# Substitutions in a nanobody against citrate lyase acyl carrier protein

The starting design is a 126-residue nanobody, modelled against the strands and neighbouring helical surface of a bacterial citrate lyase acyl carrier protein.

Target sequence: MEILKPAKAGTLESSDIYITIYPNESEGINIKLESIVMKQFGSQIKRVITKTLEEMGVENADVIAVDKGALDCTIQARVEAAAIRSSK

Starting nanobody: QVQLVESGGGLVQAGGSLRLSCAASGRTEFINRSGWFRQAPGKEREIVGAISLDDGSTYYADSVRGRVTISRDYAQNTVYLQMNSLKPEDTAVYYCAATDVYSTRLEPPAEYYKYWGQGTQVTVSS

A model of the two together, with the target as the first chain:
Amino acid sequence: MEILKPAKAGTLESSDIYITIYPNESEGINIKLESIVMKQFGSQIKRVITKTLEEMGVENADVIAVDKGALDCTIQARVEAAAIRSSK
Amino acid sequence: QVQLVESGGGLVQAGGSLRLSCAASGRTEFINRSGWFRQAPGKEREIVGAISLDDGSTYYADSVRGRVTISRDYAQNTVYLQMNSLKPEDTAVYYCAATDVYSTRLEPPAEYYKYWGQGTQVTVSS
């Protein structure tokens, strides 16, 4: 799957994560994360985002994520939705 | 907002050693990677090495490989550059840099480094 255009998914509400995804020119996966639980879970959130994209066959994407306490399954769902929207 | 302050520069004889420190303050929880860069007079800034603050993995430029080590003290938000077997061509201003971007690339471009220190002079005499 290739990321072809900007897209977004999720909300800034409690227990959600707001994902914006952009194409890049063979620069790998790059994530800028802001989270209310950054110190405790920042690395785990970045890992869920990265793993979700890799499992979808995405090799290159720039991601901006704003997390308000989303569960891992919510993070996965929002990343998947954003990636699908950006590939069309 | 992150501030970076380098220290430990100075004059050293060829073959000697120096340890540079980079103290970070401010919103340091957002830093994903810290790097050391250097710039000799009349030359472009070049990477010396970098460390991932998530997993501790390191990258070193070929010109310094085997002679430098980057390490981190999590309790003090400080990153170190240990330089050994110094040569006159290592003379430069050394800059600490940091980025809030996590990357799957081992060596992201210098443009991803948003925060920079003021630099510390290292001079290696023959």

Numbering is sequential along each chain rather than by an antibody scheme. All structures here are predictions, and every effect on binding is computed from them, not measured.

The binder's CDR3 lies along a target strand, with Tyr102 and Thr104 making backbone hydrogen bonds to target Ile31 and Ile29. CDR1 covers target Glu34, Met38 and Lys39, while Asp54 in CDR2 reaches target Ser43 and Lys46. Each trial modifies the best design so far, the incumbent, and is compared with it.

## Trial 1: Phe30Val + Asp54Gln + Tyr102Gln

Binder Phe30 rests on target Glu34 and Met38, Asp54 bonds to target Ser43 and Lys46, and Tyr102 lies against target Ile31 and Lys46. With all three replaced, predicted binding falls sharply, and no reliable pose emerges. Two rings and a salt bridge go at once, so the blame cannot be apportioned.

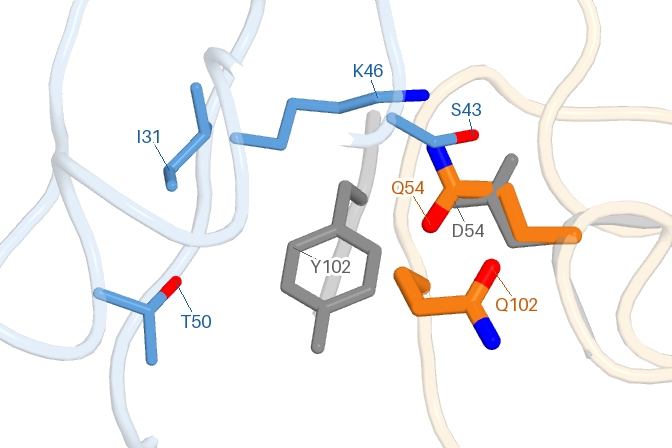
Tyr102Gln and Asp54Gln overlaid on the incumbent's pose, with old side chains gray, new ones orange, and target Ile31, Ser43, Lys46 and Thr50 blue. Throughout, dashed lines are the polar contacts of just the one model drawn; the description keeps to bonds found in a majority of the models.

## Trial 2: Glu29Tyr

Binder Glu29 leans on target Met38 and Lys39. The predicted outcome is a loss of binding, with an uncertain pose. Removing an acid beside a lysine may cost some attraction, or the ring may fit poorly in this version of the loop.

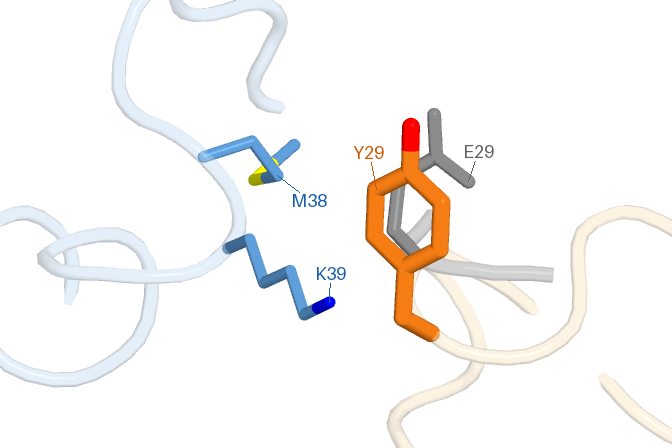
Glu29Tyr beside target Met38 and Lys39.

## Trial 3: Asp54Glu + Tyr102Leu + Lys114Gln

Binder Asp54 engages target Ser43 and Lys46, Tyr102 covers target Ile31 and Lys46, and Lys114 sits near the like-charged target Lys32. With these substitutions the modelled complex weakens greatly and has no settled pose. Any relief of repulsion is apparently outweighed.

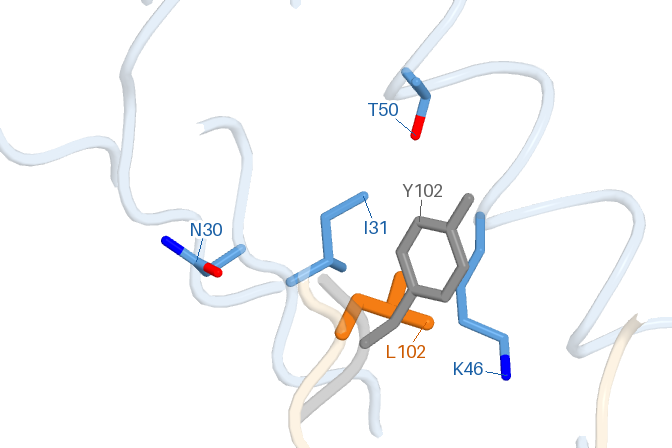
Tyr102Leu overlaid on the incumbent's pose, near target Asn30, Ile31, Lys46 and Thr50.

## Trial 4: Asp100Lys

Binder Asp100 forms a salt bridge with target Lys32. Once lysine is in its place, the nanobody is predicted to bind far more loosely, and cannot be docked with confidence. The reversal probably turns attraction into repulsion, with binder Lys114 already nearby.

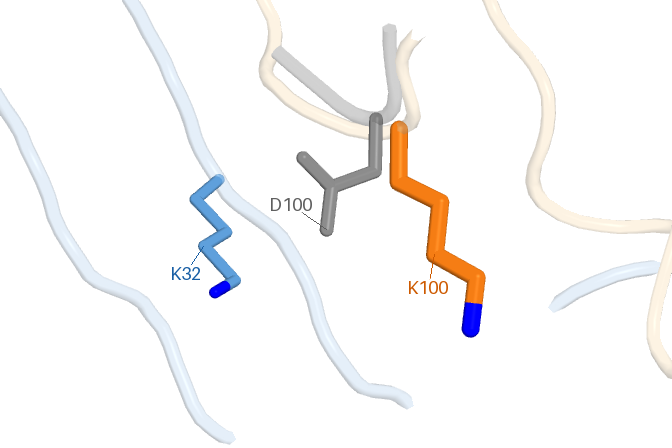
Asp100Lys overlaid on the incumbent's pose, beside target Lys32.

## Trial 5: Tyr102Leu

Binder Tyr102, which touches target Ile31 and Lys46, now changes alone. Predicted affinity is much worse, and the pose is unreliable. Leucine could make the same backbone hydrogen bond, so the side chain seems to matter, perhaps because a long, flat ring spans strand and helix. This substitution could account for trial 3 by itself.

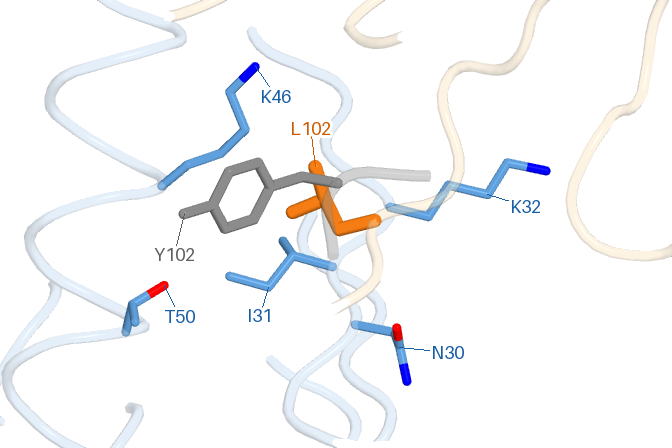
Tyr102Leu overlaid on the incumbent's pose, among target Asn30, Ile31, Lys32, Lys46 and Thr50.

## Trial 6: Tyr112Leu

Binder Tyr112 hydrogen-bonds to target Glu27 and Asn30 and rests on the latter. If leucine replaces it, predicted binding stays about flat. Leu112 makes no lasting contact, suggesting that those bonds contribute little. The incumbent keeps tyrosine.

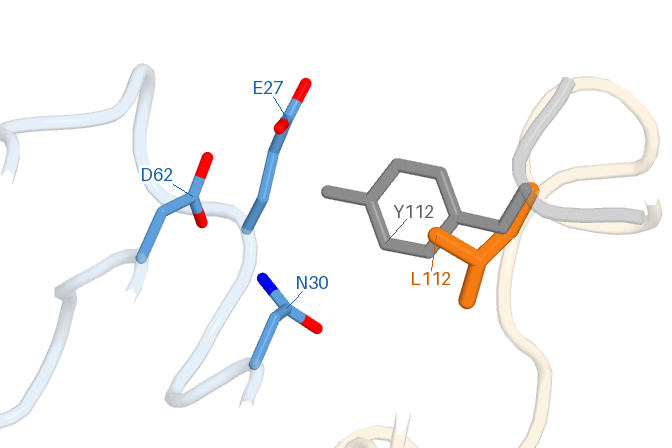
Tyr112Leu near target Glu27, Asn30 and Asp62.

## Trial 7: Glu107Asn

Binder Glu107, in CDR3, has no persistent contact with the target. The outcome is a predicted gain in binding, and this variant becomes the incumbent. Asn107 also stays clear of the target, so contacts do not explain the gain; an effect on loop shape or charge is possible.

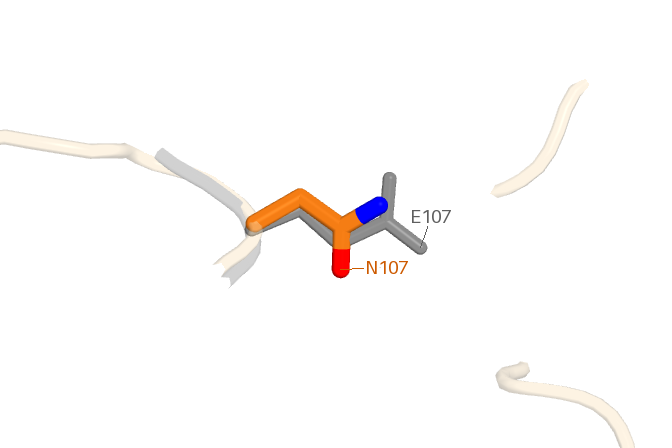
Glu107Asn, with no target residue close enough to draw.

## Trial 8: Glu29Tyr

Binder Glu29 still touches target Met38 and Lys39 in the new incumbent. Owing to the tyrosine, the modelled complex weakens greatly and its pose becomes doubtful. Asn107 evidently does not make this substitution tolerable.

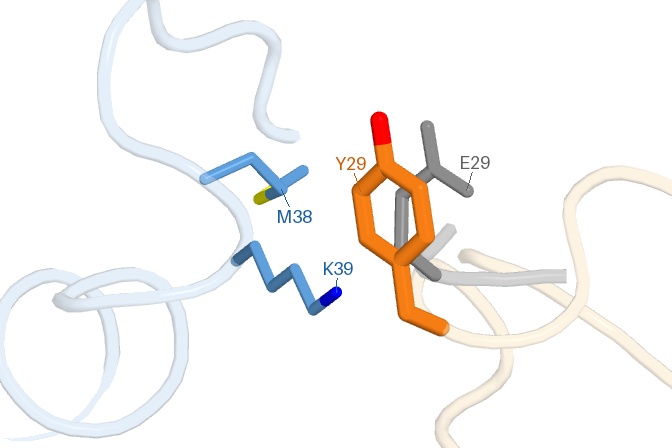
Glu29Tyr with target Met38 and Lys39.

## Trial 9: Ser103Leu

Binder Ser103 hydrogen-bonds to target Asn30. With leucine there, the nanobody is expected to bind much more loosely, and no convincing pose is found. Leucine lacks the hydroxyl and may crowd the backbone pairing on either side.

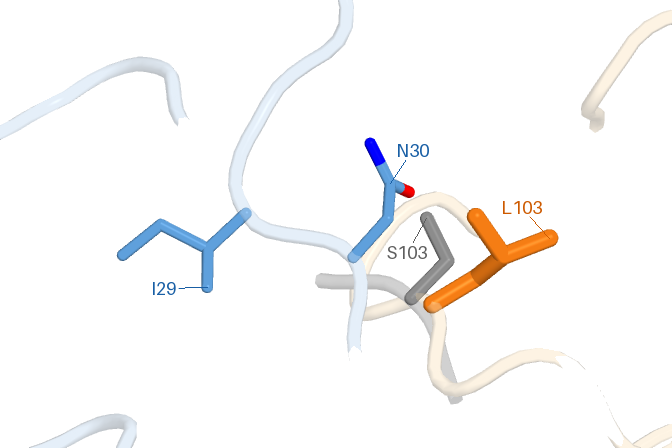
Ser103Leu overlaid on the incumbent's pose, beside target Ile29 and Asn30.

## Trial 10: Asp54Phe

In this incumbent, binder Asp54 hydrogen-bonds to target Ser43. Computed affinity drops steeply with phenylalanine, leaving the pose unresolved. A bulky ring that cannot accept that bond probably suits this polar patch poorly.

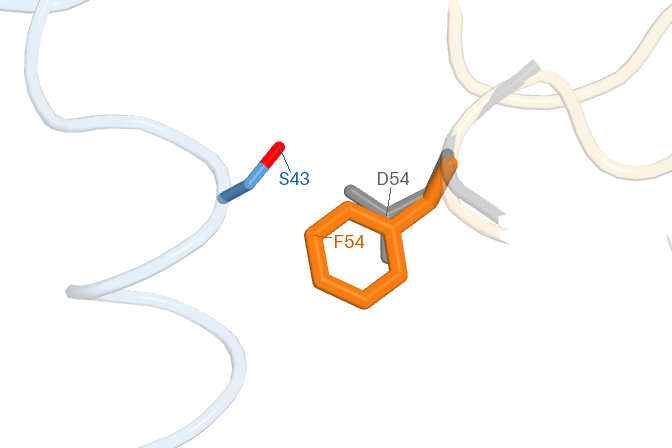
Asp54Phe overlaid on the incumbent's pose, beside target Ser43.

## Trial 11: Val101Ile

Binder Val101 sits against target Asn30. If it becomes isoleucine, predicted binding goes up, and the substitution is carried forward. Ile101 only grazes target Asn30 and Ile31, so contacts offer little explanation. The extra carbon may help support the loop.

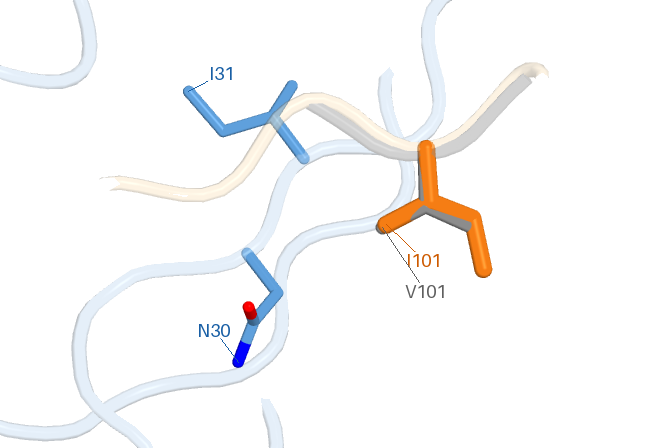
Val101Ile beside target Asn30 and Ile31.

## Trial 12: Tyr112His

Binder Tyr112 now contacts just target Asn30, through packing and a hydrogen bond. The outcome is no real change in predicted binding, and tyrosine stays. His112 keeps the packing without the bond, which again looks dispensable.

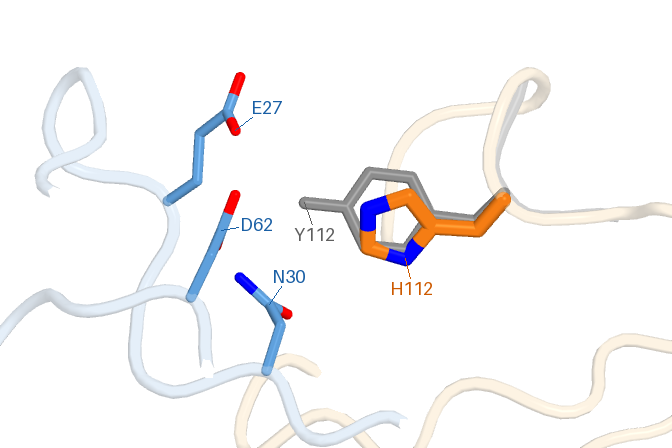
Tyr112His near target Glu27, Asn30 and Asp62.

## Trial 13: Phe30Trp + Asp100Gly + Thr104Ile

Binder Phe30 covers target Glu34 and Met38, Asp100 pairs with target Lys32, and Thr104 packs against target Ile29 and bonds to its backbone. Under these substitutions the modelled complex becomes far weaker, with no trustworthy pose. The larger ring, the missing acid and the lost hydroxyl are all plausible causes.

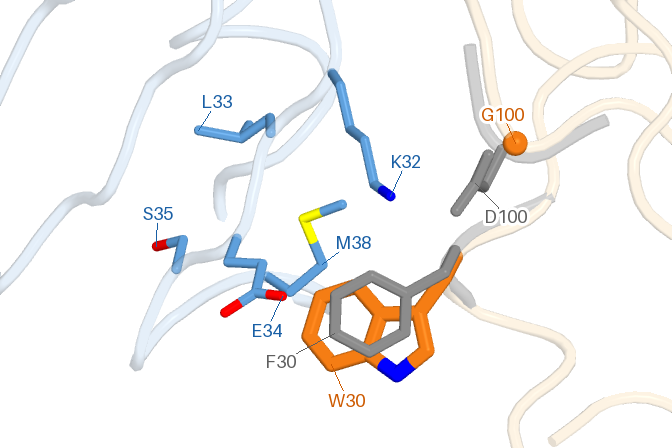
Phe30Trp and Asp100Gly overlaid on the incumbent's pose, near target Lys32, Glu34 and Met38.

## Trial 14: Glu29Tyr + Phe30Tyr + Leu106Lys

Binder Glu29 here touches target Met38, Phe30 lies on target Glu34 and Met38, and Leu106 makes no regular contact. Once all three are changed, the nanobody is predicted to bind more tightly, and the set joins the incumbent.

Tyr29 rests on target Lys39, while Lys106 stays off the target. Tyr30 preserves the ring's packing and adds a hydrogen bond to target Glu34, with which binder Arg27 regains its starting salt bridge. That new hydrogen bond is an appealing explanation, but no substitution is isolated here. Since Glu29Tyr was unfavorable alone, its effect seems to depend on its companions.

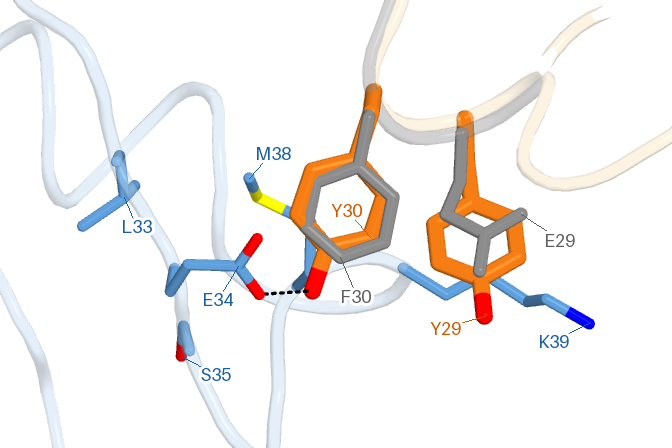
Phe30Tyr and Glu29Tyr near target Glu34, Ser35, Met38 and Lys39.

## Trial 15: Asn32Ser

Binder Asn32 hydrogen-bonds to target Lys46. Predicted affinity improves greatly with serine, giving a new incumbent. Ser32 scarcely reaches the lysine, but binder Asp54 now packs against target Ser43 and Lys46, while binder Tyr112 loses a hydrogen bond to target Glu27. The smaller side chain may let CDR2 settle closer to the helix.

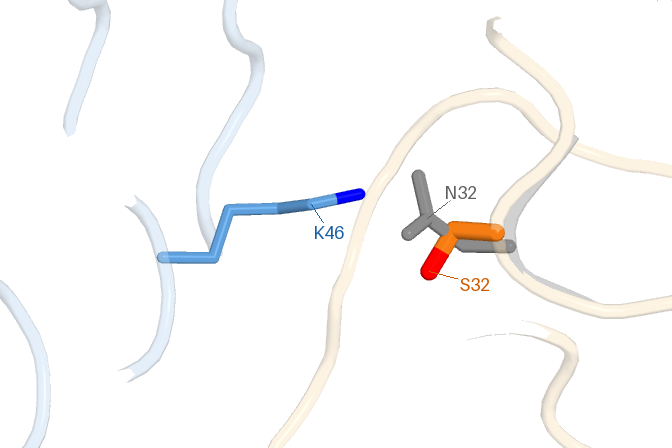
Asn32Ser beside target Lys46.

## Trial 16: Tyr29Asp

Binder Tyr29 now lies across target Met38 and Lys39. If aspartate replaces it, predicted binding holds about level, and the incumbent is unchanged. Asp29 touches only Lys39. An acid serves about as well as the ring, which argues against Tyr29 having driven the gain in trial 14.

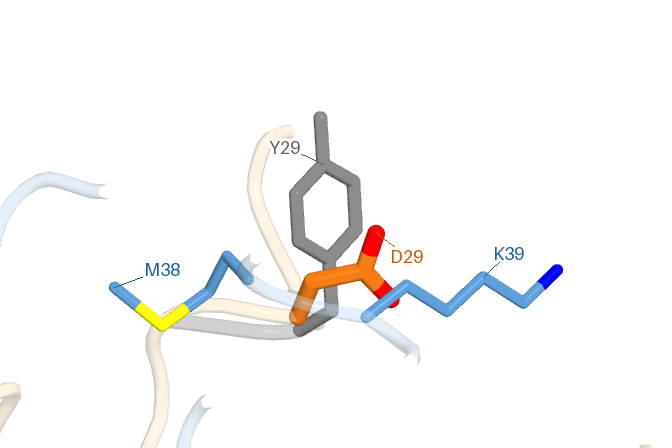
Tyr29Asp beside target Met38 and Lys39.

## Trial 17: Tyr30Trp

Binder Tyr30 packs against target Glu34 and Met38, and hydrogen-bonds to Glu34 and the backbone of target Ser35. The outcome is a predicted loss of binding. Trp30 retains the packing and the Glu34 bond but not the Ser35 bond, suggesting that tyrosine's hydroxyl fits this site better.

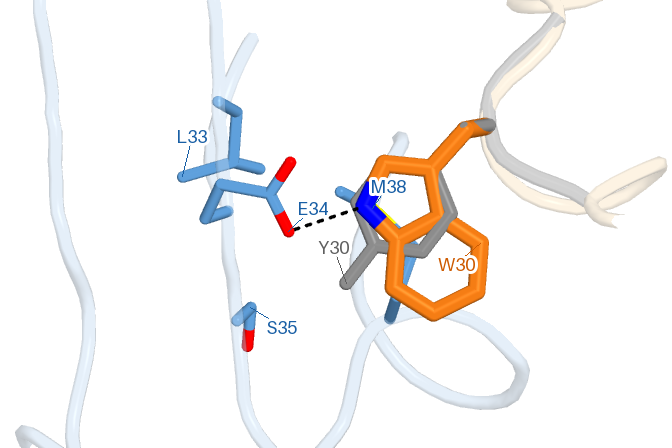
Tyr30Trp near target Leu33, Glu34, Ser35 and Met38.

## Trial 18: Tyr102Asn + Thr104Ile + Tyr112Gln

Binder Tyr102 and Thr104 hold the target strand at Ile31 and Ile29, and Tyr112 contacts target Asn30. Owing to these substitutions, the modelled complex weakens drastically and cannot be placed reliably. Earlier trials make position 102 the likeliest culprit, though Thr104Ile may contribute.

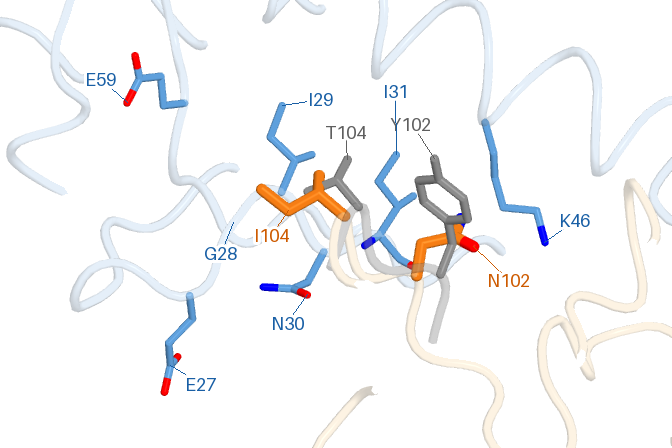
Tyr102Asn and Thr104Ile overlaid on the incumbent's pose, near target Ile29, Asn30, Ile31 and Lys46.

## Trial 19: Tyr102Leu

Binder Tyr102 still lies against target Ile31 and Lys46. Once leucine takes over, the nanobody is predicted to bind far more loosely, again without a dependable pose. The gains elsewhere apparently cannot compensate for losing this ring.

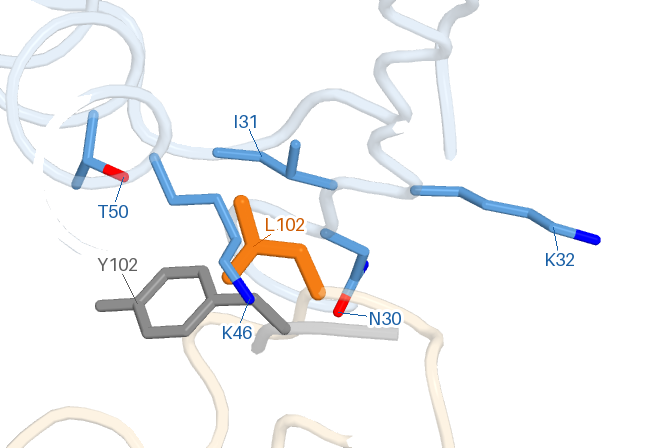
Tyr102Leu overlaid on the incumbent's pose, near target Asn30, Ile31, Lys46 and Thr50.

## The final design and what the target wants

The best design is the incumbent from trial 15, carrying Glu29Tyr + Phe30Tyr + Asn32Ser + Val101Ile + Leu106Lys + Glu107Asn. Its interface is modelled with confidence, and its predicted binding is far better than at the start.

Final nanobody: QVQLVESGGGLVQAGGSLRLSCAASGRTYYISRSGWFRQAPGKEREIVGAISLDDGSTYYADSVRGRVTISRDYAQNTVYLQMNSLKPEDTAVYYCAATDIYSTRKNPPAEYYKYWGQGTQVTVSS

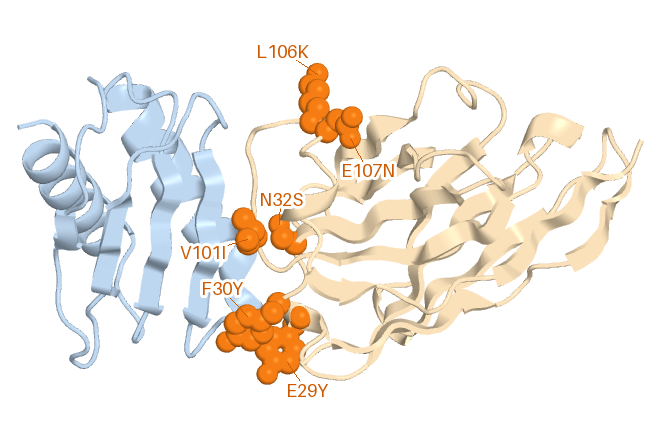
The final complex, with the target pale blue, the binder pale orange, and side chains that differ from the start as orange spheres.

The predictions favor a CDR3 paired with the target strand from Ile29 to Ile31. That means tyrosine at binder position 102, against target Ile31 and Lys46, and a small hydrogen-bonding residue at 103, facing target Asn30. Thr104 completes the pairing, although it was never changed alone.

At the helix, they favor binder Asp54 against target Ser43 and Lys46, with a small serine at binder position 32. Target Glu34, Ser35 and Met38 are best served by binder Tyr30, with Arg27 supplying a salt bridge to Glu34. Binder Ile101 and Asn107 also help, for reasons the contacts leave unclear. Position 112 is permissive, and position 29 accepts tyrosine or aspartate in the final design.

The modelling argues against leucine at binder positions 102 or 103, phenylalanine at 54, tryptophan at 30, tyrosine at 29 as a lone change to the original CDR1, and a positive charge at 100, where it would face target Lys32.